# Reshaping a nanobody's interface with an Fe2+-dependent dioxygenase

The target is an Fe2+-dependent dioxygenase from Rhodospirillaceae. The site combines strands and loops rich in hydrophobic residues with neighboring helices that carry acidic and polar side chains.

Target sequence: MGAMQKNDAFNTAAIPRRILSPIFSAYAKGDEYKQHVDAAMMGPYPGMRTDLSITIFLNDPSAYNGGELVLESPFGENVFKLPPGSAILYPTHFVHRVNKVTKGRRIAAVTWVESMVSDPYKREILNDLGSAMTQLISQKGDMKVIRDLEKGRLNLLRMWATT

Starting nanobody (VHH): QVQLQESGGGLVQAGGSLRLSCAASGRTSLLSRMGWFRQAPGKEREFVAAIYWSTGSAYDADSVKGRFAISRDNAKNTVYLQMNSLKPEDTAVYYCAAKAFAFIIVLNEPNWYWGQGTQVTVSS

Predicted starting complex, target first:
Amino acid sequence: MGAMQKNDAFNTAAIPRRILSPIFSAYAKGDEYKQHVDAAMMGPYPGMRTDLSITIFLNDPSAYNGGELVLESPFGENVFKLPPGSAILYPTHFVHRVNKVTKGRRIAAVTWVESMVSDPYKREILNDLGSAMTQLISQKGDMKVIRDLEKGRLNLLRMWATT
Amino acid sequence: QVQLQESGGGLVQAGGSLRLSCAASGRTSLLSRMGWFRQAPGKEREFVAAIYWSTGSAYDADSVKGRFAISRDNAKNTVYLQMNSLKPEDTAVYYCAAKAFAFIIVLNEPNWYWGQGTQVTVSS
Repeated sequence: MGAMQKNDAFNTAAIPRRILSPIFSAYAKGDEYKQHVDAAMMGPYPGMRTDLSITIFLNDPSAYNGGELVLESPFGENVFKLPPGSAILYPTHFVHRVNKVTKGRRIAAVTWVESMVSDPYKREILNDLGSAMTQLISQKGDMKVIRDLEKGRLNLLRMWATT
Repeated sequence: QVQLQESGGGLVQAGGSLRLSCAASGRTSLLSRMGWFRQAPGKEREFVAAIYWSTGSAYDADSVKGRFAISRDNAKNTVYLQMNSLKPEDTAVYYCAAKAFAFIIVLNEPNWYWGQGTQVTVSS
């Protein structure tokens, strides 16, 4: 989790305020997690709003059969079975499942993020602006354009962030 | 990872046509749209056309509007760029590109996936 907080891609995408301690899971043969939506509030009372979910894959996908994380997004189902050390960040309100493990063991860590910006569409706009700015900087783009883009991004952040 | 492989480039006379193909392989479920960019010698890479994978909705740059058409083949995980009425200024390396999901981020993967590029040369 400390390495996650220093990750520029994570910070740009999630705009995190709080991150829960991770939960570790192991799925053996026959285990699954059927379609569901995670709880809106988690952690010690009064709880943390769960704007984003994180799954960190901890063992090699060749070590098990099945066990895919399946997310339902506005664009359809998305299936994930990633290498160890890979992390996936998605809106907590997505319906999701873990397909039945039919061989081996699936080991993963999961946690949740309270974002400064609770609206997923607003987070996507800010992430797109940040990614575009990063690309312009890497290509040594016009500094006035970069400054105007950053000004716009930060002003939107000020307008949309909540406490 | 996602890998993109272009094909169909070549030399063509002005007014002619070419069809580019781009096959996607790997974890293609991460993708929300695919498209084409091009880069002429000494110029910046520019957008040409894109198509949303789930809906098939397409859009293109003004410079190619009416002359180029993007399409997809769901069964083959392939997008096509039909280029008609080609002009010498269309000469460029054409890159297939795919954008990762809008709401889902895989932290160890790029936001954009790029092909190796295919040369299109339009002679006058």

All structures and binding changes here are computational predictions, not measurements. Residues are numbered sequentially along each chain, without an antibody scheme. Every substitution is in the binder, and each mutant is compared with the parent sequence, the best design so far.

## CDR1 and CDR3 at the target surface

The first mutant is S29V/F103N, in CDR1 and CDR3 respectively. The starting nanobody cannot be placed reliably on the target, so its contacts are unknown. The mutant ranks lower. Its placement is also uncertain, leaving no structural explanation.

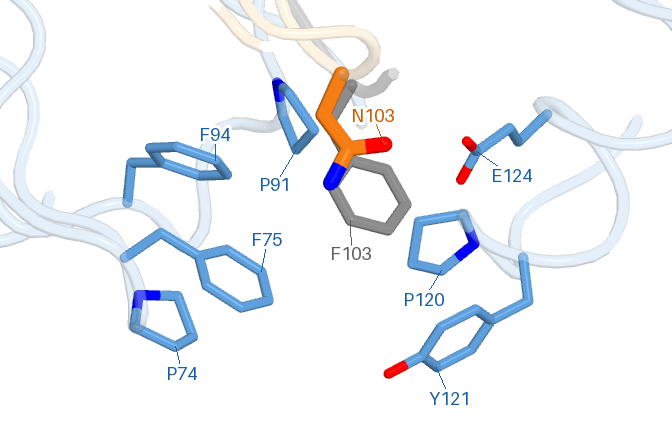
F103N is shown with the old side chain gray, the new one orange, and target residues including F75, P91 and F94 blue. Dashes in these pictures mark polar contacts in a single prediction; a bond that most other predictions lack is treated as absent in the text.

F101R/N111L changes two CDR3 residues whose contacts are likewise unknown. Predicted affinity rises, and this becomes the parent sequence. The binder now has a defined position: R101 rests against target F75 and forms a salt bridge with target E124, while L111 grazes target N127 and S131. Arginine plausibly suits an aromatic ring beside an acid, though the two substitutions are not tested separately.

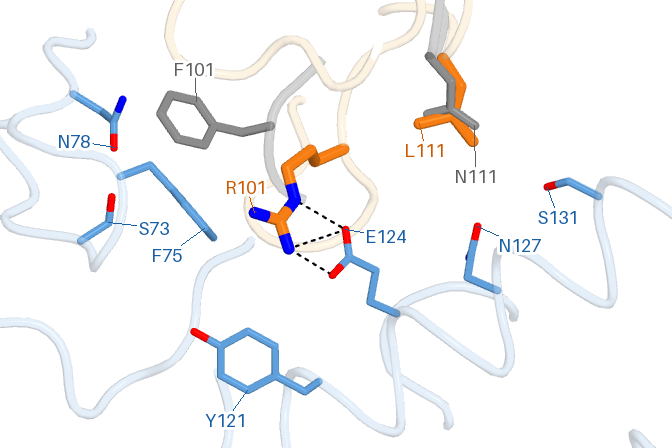
F101R/N111L is shown near target F75, E124, N127 and S131.

Next comes I104W/L107W. Binder I104 nestles among target L71, F80, I88, Y90 and F94; L107 touches target M4, A9, F10, A87 and L89, with a backbone hydrogen bond to A87. The result is a large predicted loss. No dependable complex emerges, perhaps because tryptophan is too bulky at one or both positions.

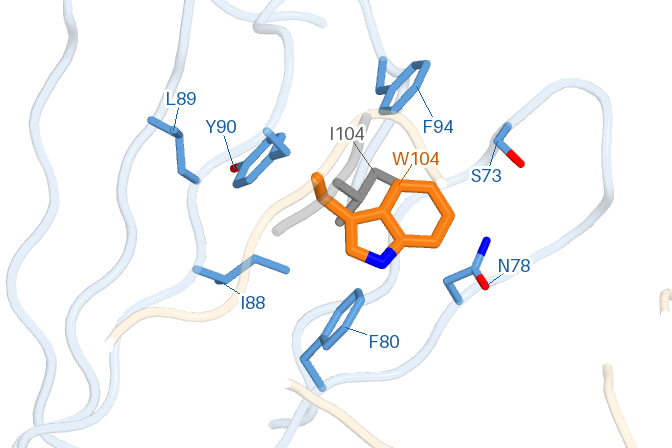
I104W is shown among target F80, I88, Y90 and F94.

R101G removes the side chain that meets target F75 and E124. It is inferior by the score, and the binder's position becomes uncertain. This single substitution shows that arginine is preferred to glycine here, probably for its packing and charge, although glycine may also loosen the loop.

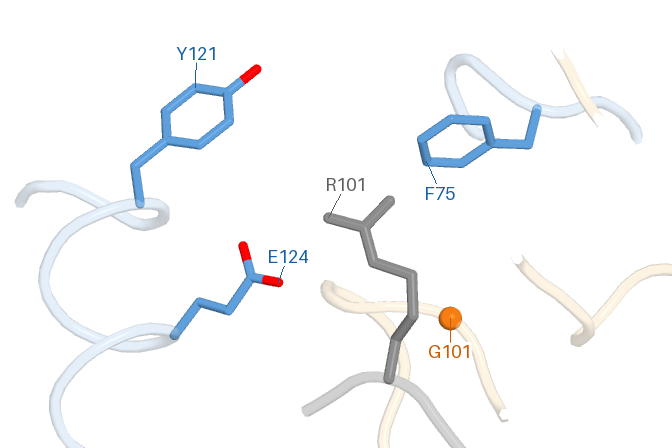
R101G is shown beside target F75, Y121 and E124.

L31I/R101S/I105L/L111N again replaces that arginine, along with I105, which touches target A13 and pairs its backbone with target L89. Binder L31 has no consistent partner, and L111 makes only glancing contact. This mutant ranks lower, without a reliable placement. Losing the salt bridge is a plausible cause, in line with R101G.

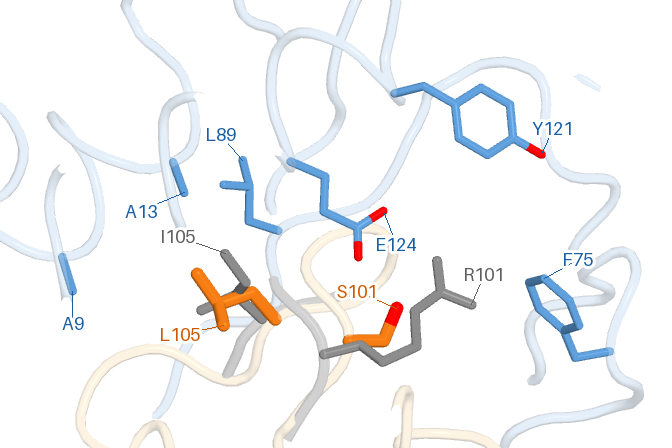
I105L and R101S are shown with target A13, F75, L89 and E124.

## The target's strands and adjoining loops

In S29N/F103L/I105M/N108T, the outgoing S29 hydrogen-bonds to target N78, and F103 lies against target F75, P91, F94, P120, Y121 and E124. I105 meets target A13 and L89, while N108 touches target S86 and bonds to the A87 backbone. The combination is predicted to stabilize the complex and is carried forward.

N29 keeps the bond to target N78 and adds bonds to the backbone of target F75 and E77. L103 occupies much the same patch as phenylalanine, with its backbone now bonded to target E124. M105 preserves the earlier contacts, and T108 hydrogen-bonds to target S86. The new hydrogen bonds may explain the gain, but no single substitution can be credited.

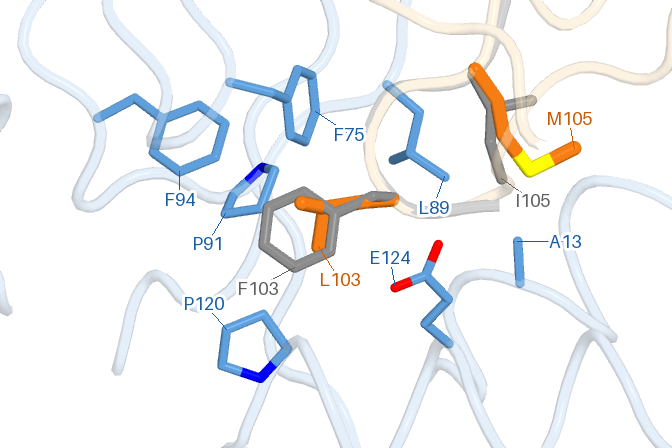
F103L and I105M are shown with target A13, F75, L89, F94 and E124.

R27F/T108S alters a CDR1 arginine that leans on target F80 and the threonine at target S86. Predicted affinity falls sharply. The complex is too uncertain to reveal why; serine retains a hydroxyl but loses a methyl group, and phenylalanine is stiffer than arginine, so either could contribute.

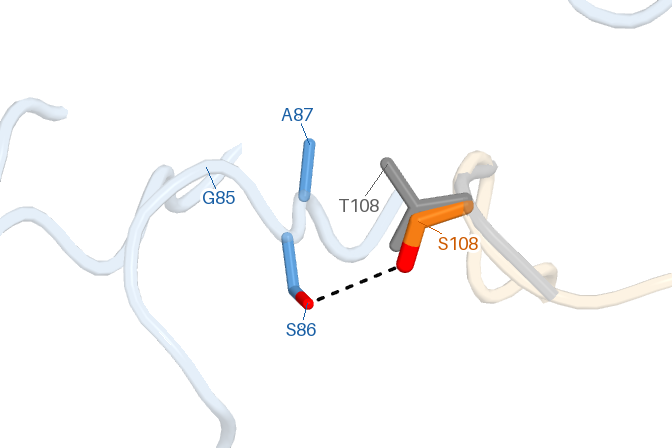
T108S is shown beside target G85, S86 and A87.

L103G/I104L changes the neighbors that fill the target's hydrophobic patches around P91 and I88. It ranks far lower, with no trustworthy binding geometry. Glycine removes a well-packed side chain, a likely cost, and leucine branches differently from isoleucine.

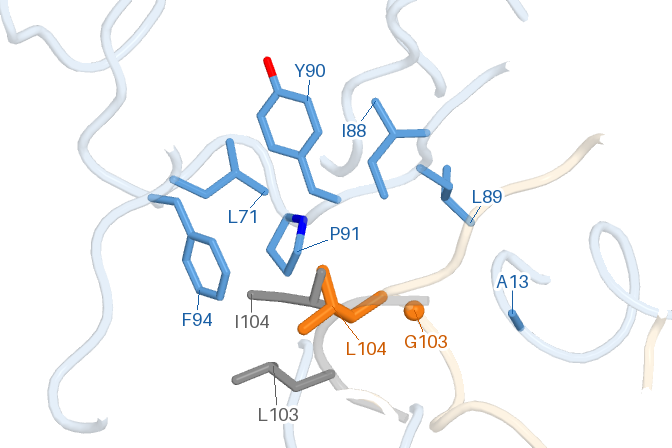
L103G/I104L is shown among target L71, I88, Y90, P91 and F94.

N29S/R101I replaces the asparagine bonded to target F75, E77 and N78 and the arginine paired with target E124. A large predicted loss follows, and the placement becomes unclear. Since an earlier parent sequence docks with S29, suspicion falls more on isoleucine, which cannot form the salt bridge.

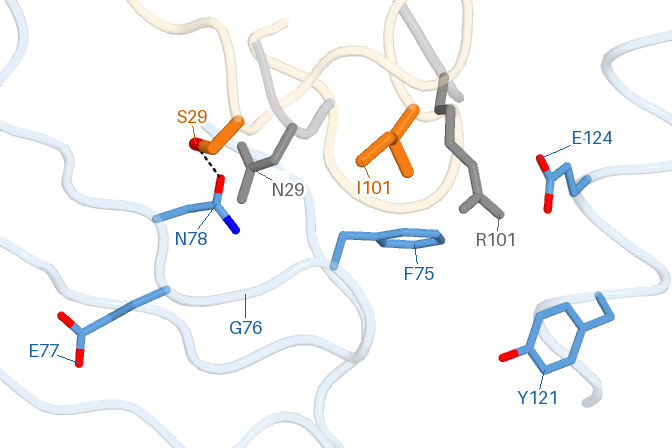
N29S/R101I is shown with target F75, E77, N78 and E124.

L103N/M105A changes the leucine against target F75, P91 and F94 and the methionine against target A13. The pair is predicted to destabilize the complex greatly, and its contacts cannot be assigned. A polar amide probably suits the hydrophobic surroundings of position 103 poorly, though the shorter alanine may contribute.

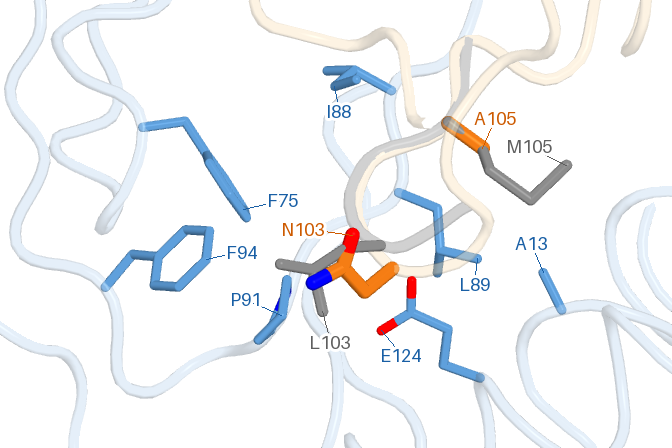
L103N/M105A is shown near target A13, F75, P91 and F94.

L30F/A102N/I104Y/E109I spans both loops. L30 touches target N78 and F80; A102 touches target N127 and bonds through its backbone to E124. I104 fills its hydrophobic pocket, and E109 brushes target L82. The mutant is far inferior by the score and has no settled position. Tyrosine may crowd the pocket, as suspected for tryptophan, but the other substitutions cloud that inference.

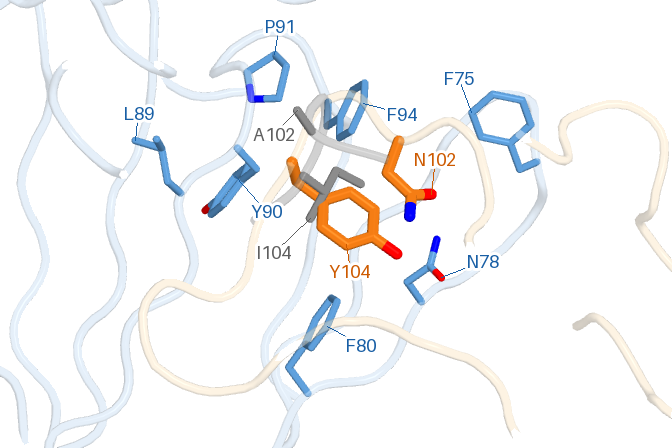
I104Y and A102N are shown with target F75, F80, Y90 and F94.

N29R/L107Q exchanges the hydrogen-bonding asparagine of CDR1 and the leucine now touching target F10, A87 and L89. Predicted affinity falls steeply, and no clear interface remains. Arginine may be too long to reproduce the asparagine's bonds, while glutamine brings polarity to a nonpolar patch.

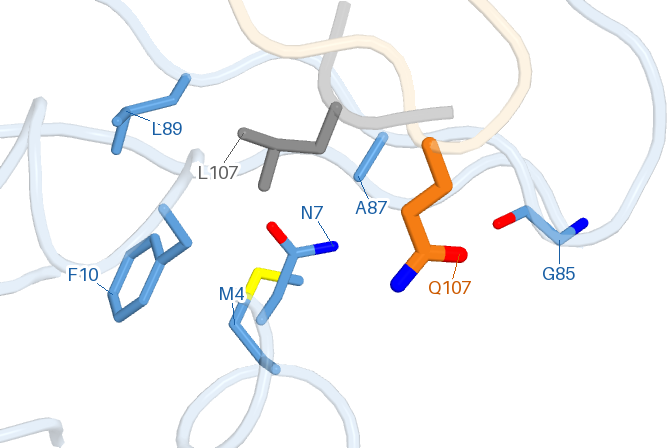
L107Q is shown near target M4, F10, A87 and L89.

R27P/I104L/L107F/E109I alters residues that contact target F80, the I88 pocket, the F10 patch and, faintly, L82, respectively. It ranks far lower and cannot be positioned with confidence. Both mutants containing I104L fare badly, hinting that side-chain shape matters there, but neither isolates it.

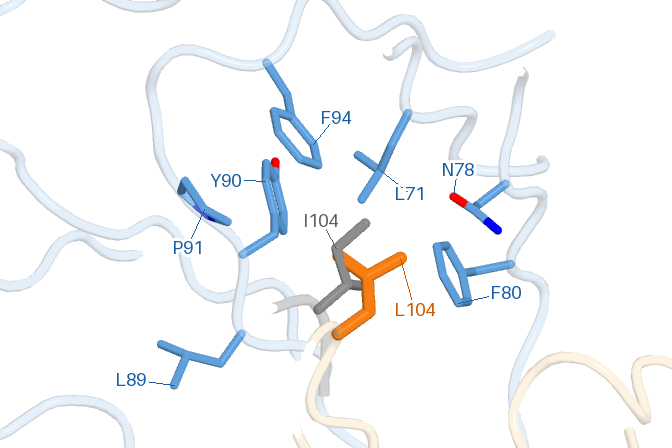
I104L is shown among target L71, F80, Y90 and F94.

## The flanks of CDR3 and the acidic helix

A100L enlarges a residue with no persistent target contact. It gives a predicted gain and joins the parent sequence. L100 has no lasting partner on the target either, while binder L30 loses contact with target F80 and L103 loses its backbone bond to target E124. The contacts do not explain the gain; an effect on loop shape is one possibility.

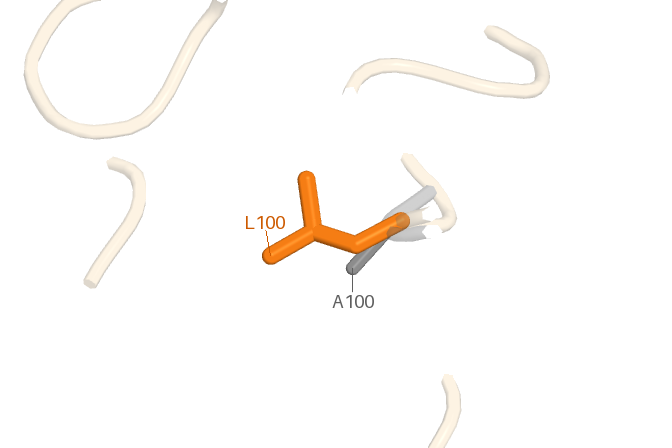
A100L is shown with no target residue close enough to draw.

In L30M/A102R/M105S/L111V, the outgoing L30 touches target N78, A102 meets target E124 and N127, M105 meets target A13 and L89, and L111 skims target S131. The ranking is essentially unchanged, so the parent sequence stays.

R102 adds a salt bridge to target D128, M30 shifts to target F75, and V111 loses touch. S105 gives up target A13 but keeps the backbone bond to L89. Elsewhere, binder R27 takes over from N29 in bonding to target N78, L103 regains its bond to target E124, and L107 leaves target L89. The gains and losses may cancel.

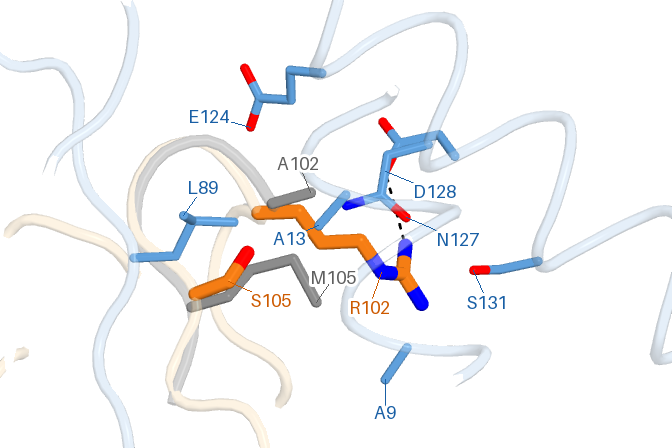
M105S and A102R are shown with target A13, L89, E124 and D128.

K99R/W112D replaces a lysine salt-bridged to target D128 and a tryptophan without a regular target partner. The mutant ranks higher and is kept. R99 maintains the salt bridge and L103 recovers its backbone bond to target E124, while N29 loses its bond to target N78 and L107 its packing against target A87. Arginine may engage the acid better, or D112 may act indirectly; their effects cannot be separated.

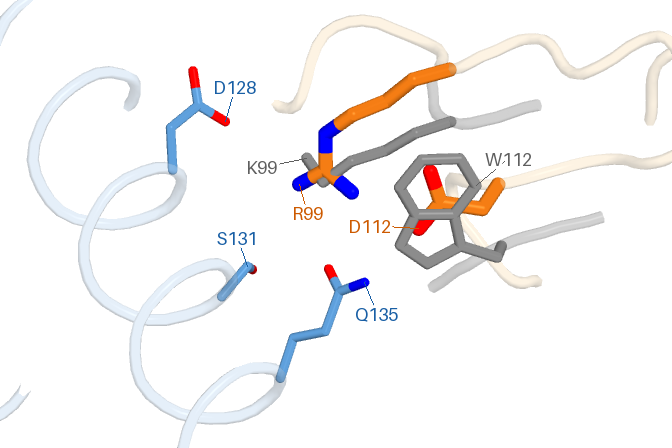
K99R/W112D is shown near target D128, S131 and Q135.

## The whole interface

The best design carries S29N/K99R/A100L/F101R/F103L/I105M/N108T/N111L/W112D. It ranks far higher than the start, and its interface is predicted with moderate confidence.

Final sequence: QVQLQESGGGLVQAGGSLRLSCAASGRTNLLSRMGWFRQAPGKEREFVAAIYWSTGSAYDADSVKGRFAISRDNAKNTVYLQMNSLKPEDTAVYYCAARLRALIMVLTEPLDYWGQGTQVTVSS

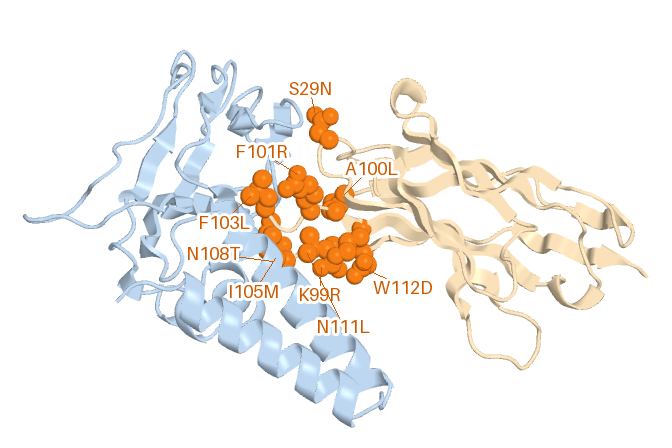
The final complex is shown with the target pale blue, the binder pale orange, and side chains that differ from the start as orange spheres.

The predictions favor a CDR3 with medium-sized aliphatic side chains on the target's hydrophobic surface: L103 against F75, P91 and F94, I104 in the pocket around I88, and L107 against F10 and L89. Binder V106 adds packing against target F80 and L82. The backbones of binder residues 105 and 107 pair with target L89 and A87, and the side chain at 105 appears comparatively tolerant.

Beside this core, the predictions favor positive charge, with binder R99 and R101 meeting target D128 and E124. In CDR1, N29 offers a short amide to the target's E77 backbone, while R27 and L30 rest on target F80 and N78. Leucine is preferred to alanine at binder position 100 despite lacking a steady contact.

The predictions argue against removing R101, placing glycine or asparagine at 103, introducing aromatic rings at 104 or 107, or making 107 polar. Apart from the loss of R101, these cautions rest entirely on combined substitutions and remain inferences.